The site on this DUF7660 family protein, from an unclassified Pseudomonas, posed a problem of mixed chemistry. A cluster of acidic side chains and a glycine-rich loop lay beside helices bearing aromatic and aliphatic groups, so an antibody Fv had to cover nonpolar surface while accommodating charges that are costly to strip of water.

Target sequence, possibly one domain of the protein: MDLQTLLHQVHDDQTFLRFARALMADKTAHSSESTEWQNDTVEGFLESAIAWAEDSDFGIGQGLQPSNPWQQFAVFLYCGKIYE

Starting Fv: VH: EVQLQQSGPELVQPGASVKISCKTSGYTSSDYDIHWVKQSHGKSLEWIGGIYPRRDSISYKQSFKDKATLTVDKSSSTAYMELNSLTSEDSAVYYCATGMLYYWGQGTLVTVSA VL: DILLTQSPAILSVSPGERVSFSCRASQSVDILLHWFQQRINGSPRLLIEYATWLASGIPSRFSGSGSGTDFTLTINSVESEDIADYYCQQELNRLKTFGSGTKLEIK

Structure prediction before any mutation:
């Protein structure tokens, strides 16, 4: 099951951890020279995730709901991979 | 319910300036983003710039950096865009939006004519 | 800048038909691609976010697919109220880019 599908299904701690493990496996499967991951350091990953959260108000404006904070945090982690 | 109410249509002469307002109500976050989008008649949507309150910054598309000035009055929940040195190419409908681009105002028609 | 190319420019279909809108990005935007509807004299309306997520209040006949550079918006059974322009929009970074748009006409 791909990352985007797992991300969409996040709604509790179990589905969040399933997504998080898949995100970890995705990083392990890609070399440091791959362009799919924007960040190769913990600091860079966190910087990208924080930037998305600040730009988007944790996705609330983009339709993410405070009633599902697990998905907000999952998108936060995903944006550590891809957001500039 | 989130609502963005923009100021009314403007008819202005070339070389003048215009200031458009956008009042937001019903948004649950105190630190919401505001974006402005241009749409010339029969053309696509073009992002002008946005205010990102949590980063305390304003970003502009490069082509609009000398044309548009974005400000916000937090006490009245009203954002403003000022367009300077108007030409006929600035005639368009201008939208404000928040929640990235989830919620949109009704648009403000600006007509620049001799 | 990331360029979004939409094709075709105009789609003309009969009510009840399935229709698909194409959006191609000049570089990967991963899933940070959204779809908007704009009816005549109306403001843009969000249909699909994160490439495939149906926005709140949008009818289930709308769906999105794709990731990376190639994206598709689909209306499974077109209704007369779907007459509009459709735009894709990317958010990979702070600079937002809209596609050129596709006009949907109903015969």
């Amino acid at each position: 099951m791909d990352l985007q599908t797992l991300l969409h299904q996040v709604h509790d701690d179990q589905t969040f951890l399933r997504f998080a493990r898949a995100l970890m496996a995705d990083k392990t499967a890609h070399s440091s020279e791959s362009t799919e991951w924007q960040n190769d350091t913990v600091e860079g990953f966190l910087e990208s995730a924080i930037a998305w959260a600040e730009d988007s108000d944790f996705g609330i404006g983009q339709g993410l709901q405070p009633s599902n904070p697990w998905q907000q945090f999952a998108v936060f982690l995903y944006c550590g991979k891809i957001y500039e | 319910e989130v609502q963005l109410q923009q100021s009314g249509p403007e008819l202005v002469q070339p070389g003048a300036s215009v200031k458009i307002s956008c009042k937001t109500s019903g948004y649950t976050s105190s630190d919401y983003d505001i974006h402005w989008v241009k749409q010339s008649h029969g053309k696509s949507l073009e992002w002008i710039g946005g205010i990102y309150p949590r980063r305390d910054s304003i970003s502009y598309k490069q082509s609009f950096k000398d044309k548009a000035t974005l400000t916000v009055d937090k006490s009245s929940s009203t954002a403003y865009m000022e367009l300077n040195s108007l030409t006929s190419e600035d005639s368009a409908v201008y939208y404000c939006a928040t929640g990235m681009l989830y919620y949109w105002g009704q648009g403000t028609l600006v007509t620049v004519s001799a | 800048d990331i360029l979004l190319t939409q094709s075709p420019a105009i789609l003309s279909v009969s009510p009840g038909e399935r229709v698909s809108f194409s959006c191609r990005a000049s570089q990967s935007v991963d899933i940070l691609l959204h779809w908007f509807q704009q009816r005549i004299n109306g403001s843009p309306r969000l249909l699909i976010e994160y490439a495939t997520w149906l926005a709140s209040g949008i009818p289930s006949r709308f769906s999105g697919s794709g990731s990376g550079t190639d994206f598709t918006l689909t209306i499974n059974s077109v209704e007369s109220e779907d007459i509009a322009d459709y735009y894709c929009q990317q958010e990979l970074n702070r600079l937002k880019t809209f596609g050129s748009g596709t006009k949907l006409e109903i015969k």

The effects on binding described here may be credible, but they and the structures were computed, not measured. Binder residues are marked HC (heavy chain) or LC (light chain) and numbered sequentially along each chain; unmarked residues belong to the target. Each step was built on and compared with the reference, the best design up to that point.

Step 1 introduced HC Tyr103Ser + LC Arg94Tyr into the starting Fv. The tyrosine had grazed Gly61, and the arginine had formed a salt bridge with Asp55. Computed binding went down sharply. The variant could not be placed reliably on the target; loss of the charge pair may have contributed, but neither substitution was isolated.

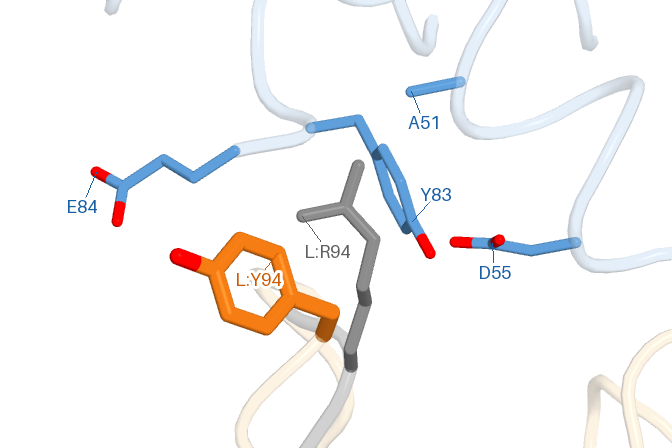
LC Arg94Tyr near Ala51, Asp55, Tyr83 and Glu84, with the old side chain gray, the new one orange and target residues blue. Dashes in these pictures mark polar contacts in a single prediction; the discussion ignores those that don't recur across predictions.

Step 2 made HC Asp56Gly + HC Met100Gly. The aspartate had no stable target contact, while the methionine lay against Asp55, Ser56 and Gln62. The pair was predicted to boost binding and became the reference. HC Gly100 only brushed Gly61, and HC Tyr102 left Gln62, but LC Leu32, LC Glu49 and LC Glu91 gained packing against Tyr83, Gly63 and Gln62, respectively. Less bulk may have let the light chain settle closer, and less negative charge may have suited the acidic site.

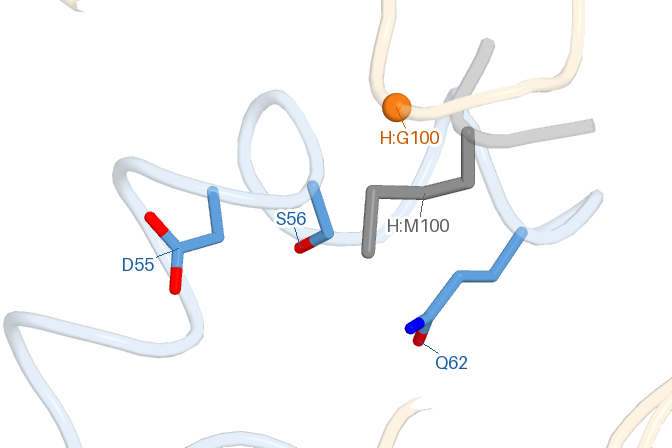
HC Met100Gly beside Asp55, Ser56 and Gln62.

Step 3 tested HC Tyr27Phe + LC Leu32Val. The tyrosine had touched and hydrogen-bonded to Asp57, and the leucine had rested on Ile82 and Tyr83. The variant was far less likely to bind, by the model, and gave no dependable structure. Although conservative, the substitutions removed a hydroxyl and shortened a packing side chain, and either could have mattered.

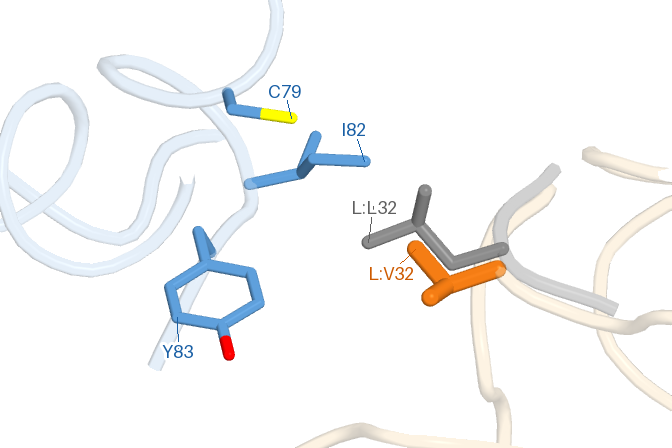
LC Leu32Val, overlaid on the reference pose, with Cys79, Ile82 and Tyr83.

In step 4, HC Tyr102Gln + LC Asp30Phe replaced a tyrosine that covered Gly61 and Gly63, sharing a backbone hydrogen bond with the former, and an aspartate that hydrogen-bonded to Tyr78 and touched Ile82. Computed binding fell steeply. The glutamine hydrogen-bonded to Gln65 and the Gly63 backbone, the phenylalanine kept only Ile82, and LC Leu92 lost its packing against Glu84. The new polar contacts apparently did not repay these losses.

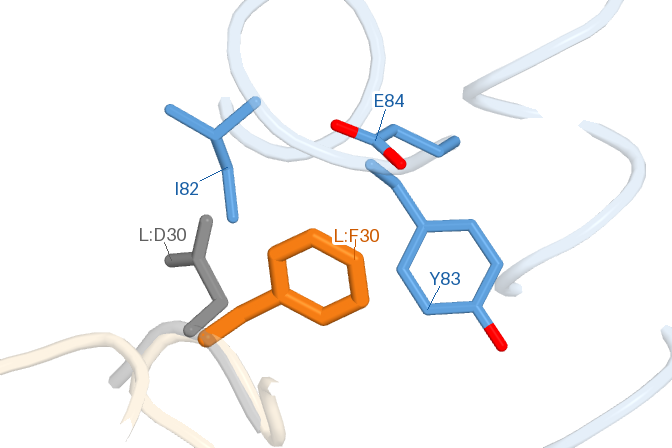
LC Asp30Phe near Ile82, Tyr83 and Glu84, with the earlier binder overlaid on the new pose.

Step 5 combined HC Tyr52Phe + LC Asp30Glu, at positions that had contacted Asp55 and the Tyr78/Ile82 patch, respectively. This was predicted to diminish binding greatly. No trustworthy pose emerged, so contacts could not explain why keeping the ring and the charge was insufficient.

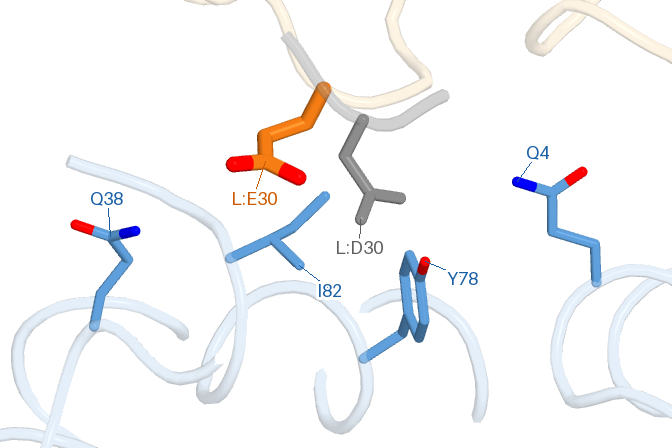
LC Asp30Glu with Gln4, Gln38, Tyr78 and Ile82.

Step 6 applied HC Tyr102Gln + LC Leu32Tyr, altering the ring over Gly61 and Gly63 and the leucine against Ile82 and Tyr83. By the model, binding became much less likely. The complex was not resolved with confidence; crowding at LC position 32 and lost packing on the glycine-rich loop were both possible causes.

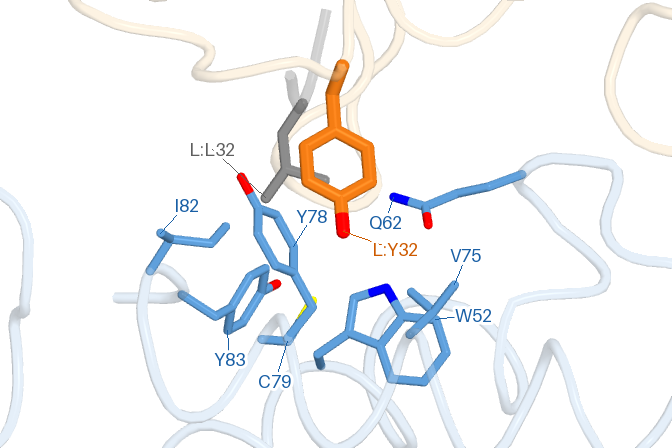
LC Leu32Tyr among Trp52, Tyr78, Cys79, Ile82 and Tyr83.

Step 7 made LC Leu32Asn + LC Leu92Val. Both leucines had touched Ile82; the first also met Tyr83, and the second lay against Glu84, with which it shared a backbone hydrogen bond. Computed binding dropped heavily, leaving no reliable pose. One polar and one shorter side chain probably covered the surface around Ile82 less well.

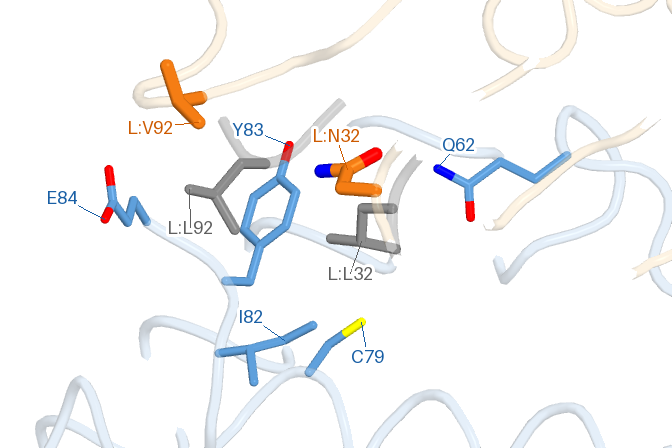
LC Leu32Asn + LC Leu92Val, overlaid on the reference pose, near Cys79, Ile82, Tyr83 and Glu84.

Step 8 introduced LC Asp30Ser + LC Arg94Ile. The aspartate had contacted Tyr78 and Ile82, and in this reference the arginine hydrogen-bonded to Tyr83 through its backbone. Computed binding went down. Serine kept the hydrogen bond to Tyr78 and the Ile82 contact but no longer packed against Tyr78, while isoleucine touched Asp55 and lost the Tyr83 bond. Either loss could have been responsible.

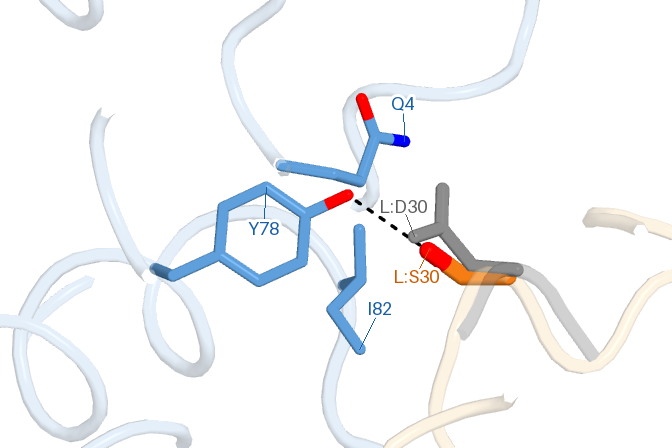
LC Asp30Ser beside Gln4, Tyr78 and Ile82.

In step 9, HC Tyr27Ala + LC Arg94Ser replaced the residues hydrogen-bonded to Asp57 and Tyr83, respectively. Predicted binding was essentially unchanged, and the reference was retained. Alanine made no lasting contact, but serine preserved the backbone bond to Tyr83 and touched Asp55, whose backbone gained a hydrogen bond from HC Tyr52. Both large side chains thus appeared dispensable here, perhaps through compensation.

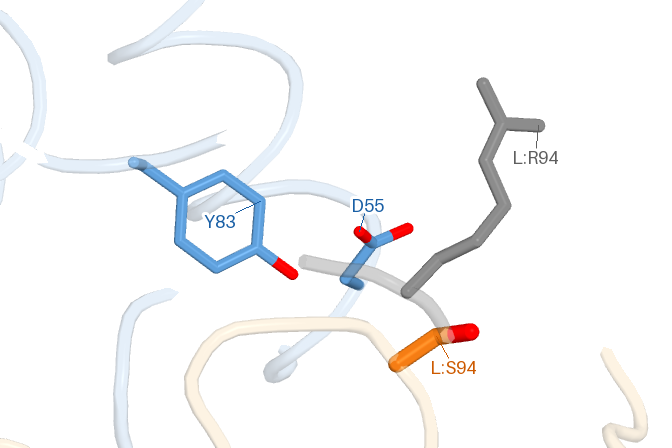
LC Arg94Ser with Asp55 and Tyr83.

Step 10 tested LC Asp30Leu + LC Trp53Tyr. The aspartate had engaged Tyr78 and Ile82, and the tryptophan, in the starting complex, had spanned Leu7, His8, Leu64 and Gln71. The pair was predicted to diminish binding severely and yielded no credible pose. A smaller ring may have covered that broad patch poorly, although its effect could not be separated from the leucine's.

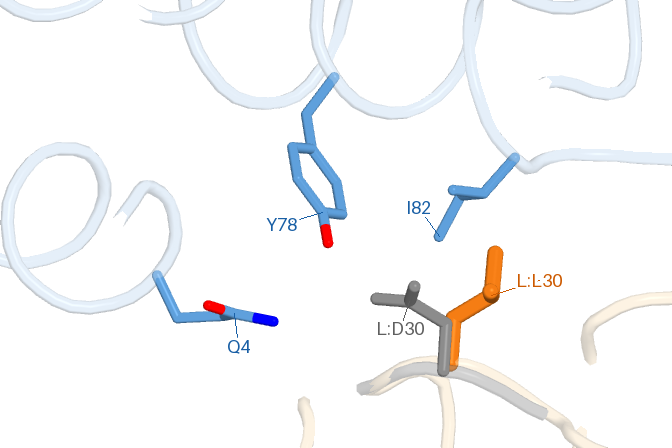
LC Asp30Leu, overlaid on the reference pose, near Gln4, Tyr78 and Ile82.

Step 11 made HC Gly99Ser + HC Gly100Lys. The first glycine had shared a backbone hydrogen bond with Gly61, which the second lightly touched. The variant was far less likely to bind, by the model, and its placement was uncertain. Lysine might seem suited to an acidic site, but this turn probably had little room for side chains, consistent with step 2.

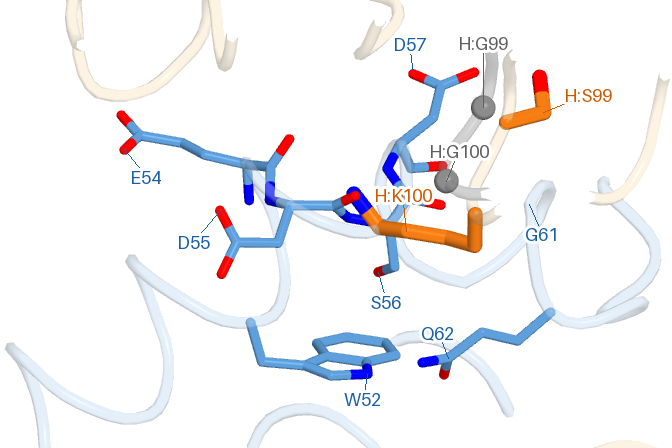
HC Gly99Ser + HC Gly100Lys, overlaid on the reference pose, near Asp55, Asp57, Gly61 and Gln62.

Step 12 combined LC Thr52Val + LC Lys96Arg. The threonine had no persistent contact, and the lysine just reached Asp55. Computed binding went up, and both substitutions were carried forward. Valine packed against His8, while arginine and HC His35 hydrogen-bonded to the Asp55 backbone. HC Asp33 also met Asp55, and LC Asp30 bonded to Gln4. These additions apparently outweighed the loss of hydrogen bonds from LC Tyr50 and LC Glu91 to Gln62 and of LC Trp53 packing against Leu7.

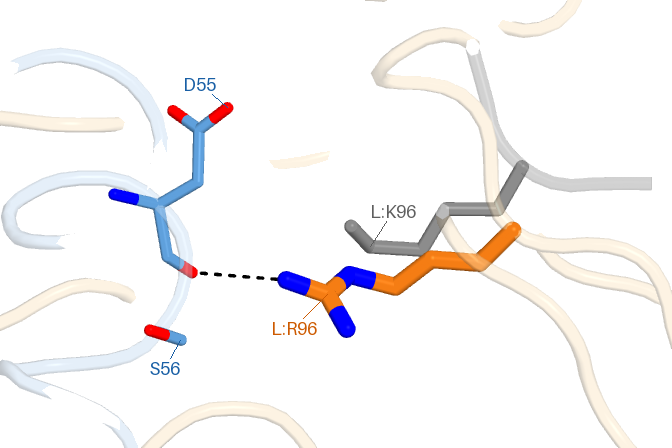
LC Lys96Arg beside Asp55 and Ser56.

Step 13 applied HC Tyr102Arg + LC Arg94Lys. In the new reference, the tyrosine lay on Ile60 and Gly61, and the arginine paired with Glu47 while resting on Tyr83 and Glu84. Computed binding declined sharply, with no dependable pose. Since LC position 94 had earlier tolerated serine, suspicion fell on the lost ring, though the arginine's contacts had changed in the meantime.

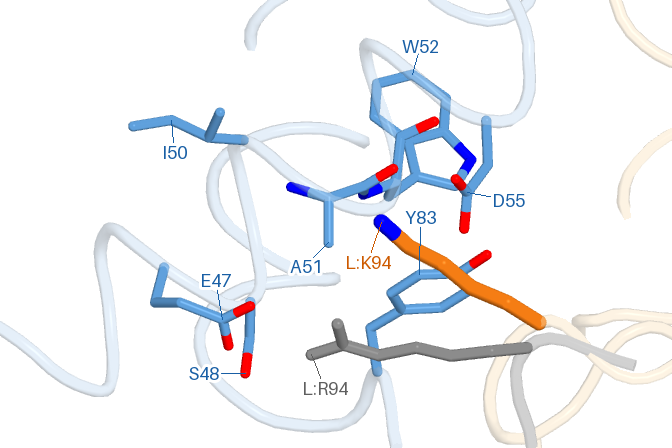
LC Arg94Lys, overlaid on the reference pose, with Glu47, Ala51, Asp55 and Tyr83.

In step 14, HC Arg55Ala + HC Tyr102Ile replaced an arginine salt-bridged to Asp55 and the ring on Ile60 and Gly61. This was predicted to diminish binding. Alanine scarcely reached Glu54 and Asp55, while isoleucine lay along Gly61, Gln62 and Gly63. Asp55 gained a salt bridge from LC Arg94 but lost contacts with HC Asp33 and HC His35, and LC Tyr50 stopped packing against Trp52. The replacement bridge seemingly could not offset the disrupted network.

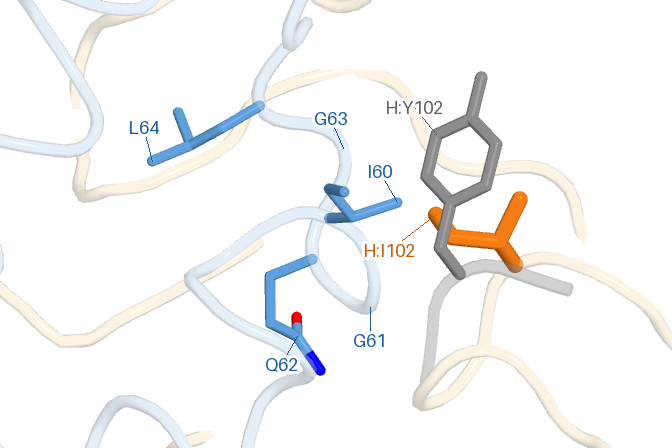
HC Tyr102Ile along the target loop from Ile60 to Leu64.

Step 15 introduced HC Tyr102Thr + LC Ile31Glu. The tyrosine had covered Ile60 and Gly61, and the isoleucine had sat among Gln4, Leu7, His8 and Tyr78. Binding was much less likely, by the model, and no reliable complex resulted. A carboxylate in that partly nonpolar niche was probably costly, as may have been the loss of the ring.

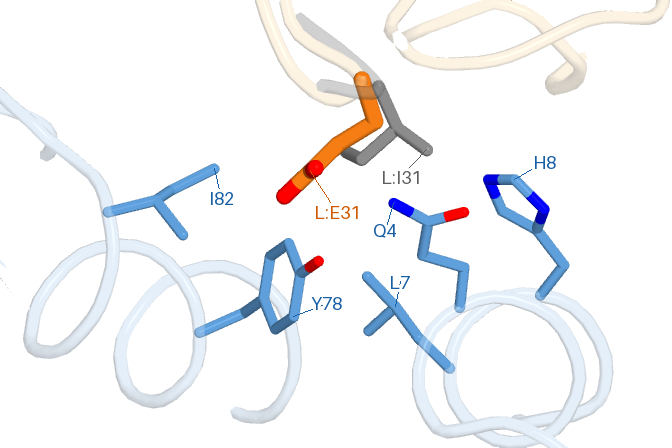
LC Ile31Glu, overlaid on the reference pose, among Gln4, Leu7, His8, Tyr78 and Ile82.

Step 16 made HC Asp33Asn + LC Asp30Gly. The first aspartate had touched Asp55 and lain near the like charge of Asp57; the second had hydrogen-bonded to Gln4 and Tyr78 and touched Ile82. The pair was predicted to boost binding and became the reference. Asparagine hydrogen-bonded to the backbones of Glu54 and Asp55 and, through its own backbone, to Asp57, while glycine only skimmed Tyr78 and Ile82. HC Tyr32 met Asp57, LC Ser67 met Gln4 and LC Arg94 paired with Asp55, although HC Tyr27, HC His35 and LC Trp53 lost hydrogen bonds. Relief of charge repulsion was a likely reason, but the two contributions were not separated.

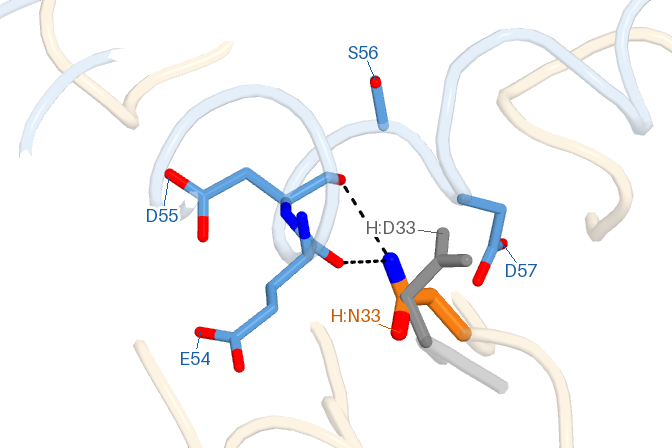
HC Asp33Asn beside Glu54, Asp55, Ser56 and Asp57.

The step 16 design was the best overall, carrying HC Asp33Asn + HC Asp56Gly + HC Met100Gly + LC Asp30Gly + LC Thr52Val + LC Lys96Arg. By the model, it was far more likely to bind than the starting Fv, and its interface was predicted with moderate confidence.

Final Fv: VH: EVQLQQSGPELVQPGASVKISCKTSGYTSSDYNIHWVKQSHGKSLEWIGGIYPRRGSISYKQSFKDKATLTVDKSSSTAYMELNSLTSEDSAVYYCATGGLYYWGQGTLVTVSA VL: DILLTQSPAILSVSPGERVSFSCRASQSVGILLHWFQQRINGSPRLLIEYAVWLASGIPSRFSGSGSGTDFTLTINSVESEDIADYYCQQELNRLRTFGSGTKLEIK

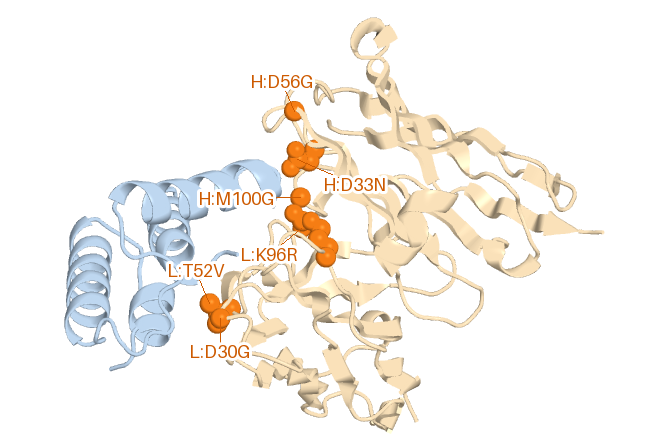
The final complex, with the target pale blue, the binder pale orange and side chains that differ from the start as orange spheres.

Around Glu54, Asp55 and Asp57, the predictions favored cations and neutral hydrogen-bond donors over carboxylates. HC Arg54, HC Arg55 and LC Arg94 supplied salt bridges, though the last had once been replaceable by serine. HC Asn33 and LC Arg96 engaged the target backbone, and HC Tyr32 and HC Tyr52 added packing. At the glycine-rich loop, the favored arrangement was glycine at HC positions 99 and 100 with the ring of HC Tyr102.

On the helical surface, the predictions favored closely fitted nonpolar and aromatic groups: LC Ile31, LC Val52 and LC Trp53 around His8, LC Tyr50 against Trp52 and Val75, and LC Leu32 and LC Leu92 around Ile82. They disfavored side chains in the glycine turn, replacement of HC Tyr102 or LC Leu32, an acid at LC position 31, and residues larger than aspartate at LC position 30. Because every substitution was tested in a pair, the patterns that recurred across steps were the best supported.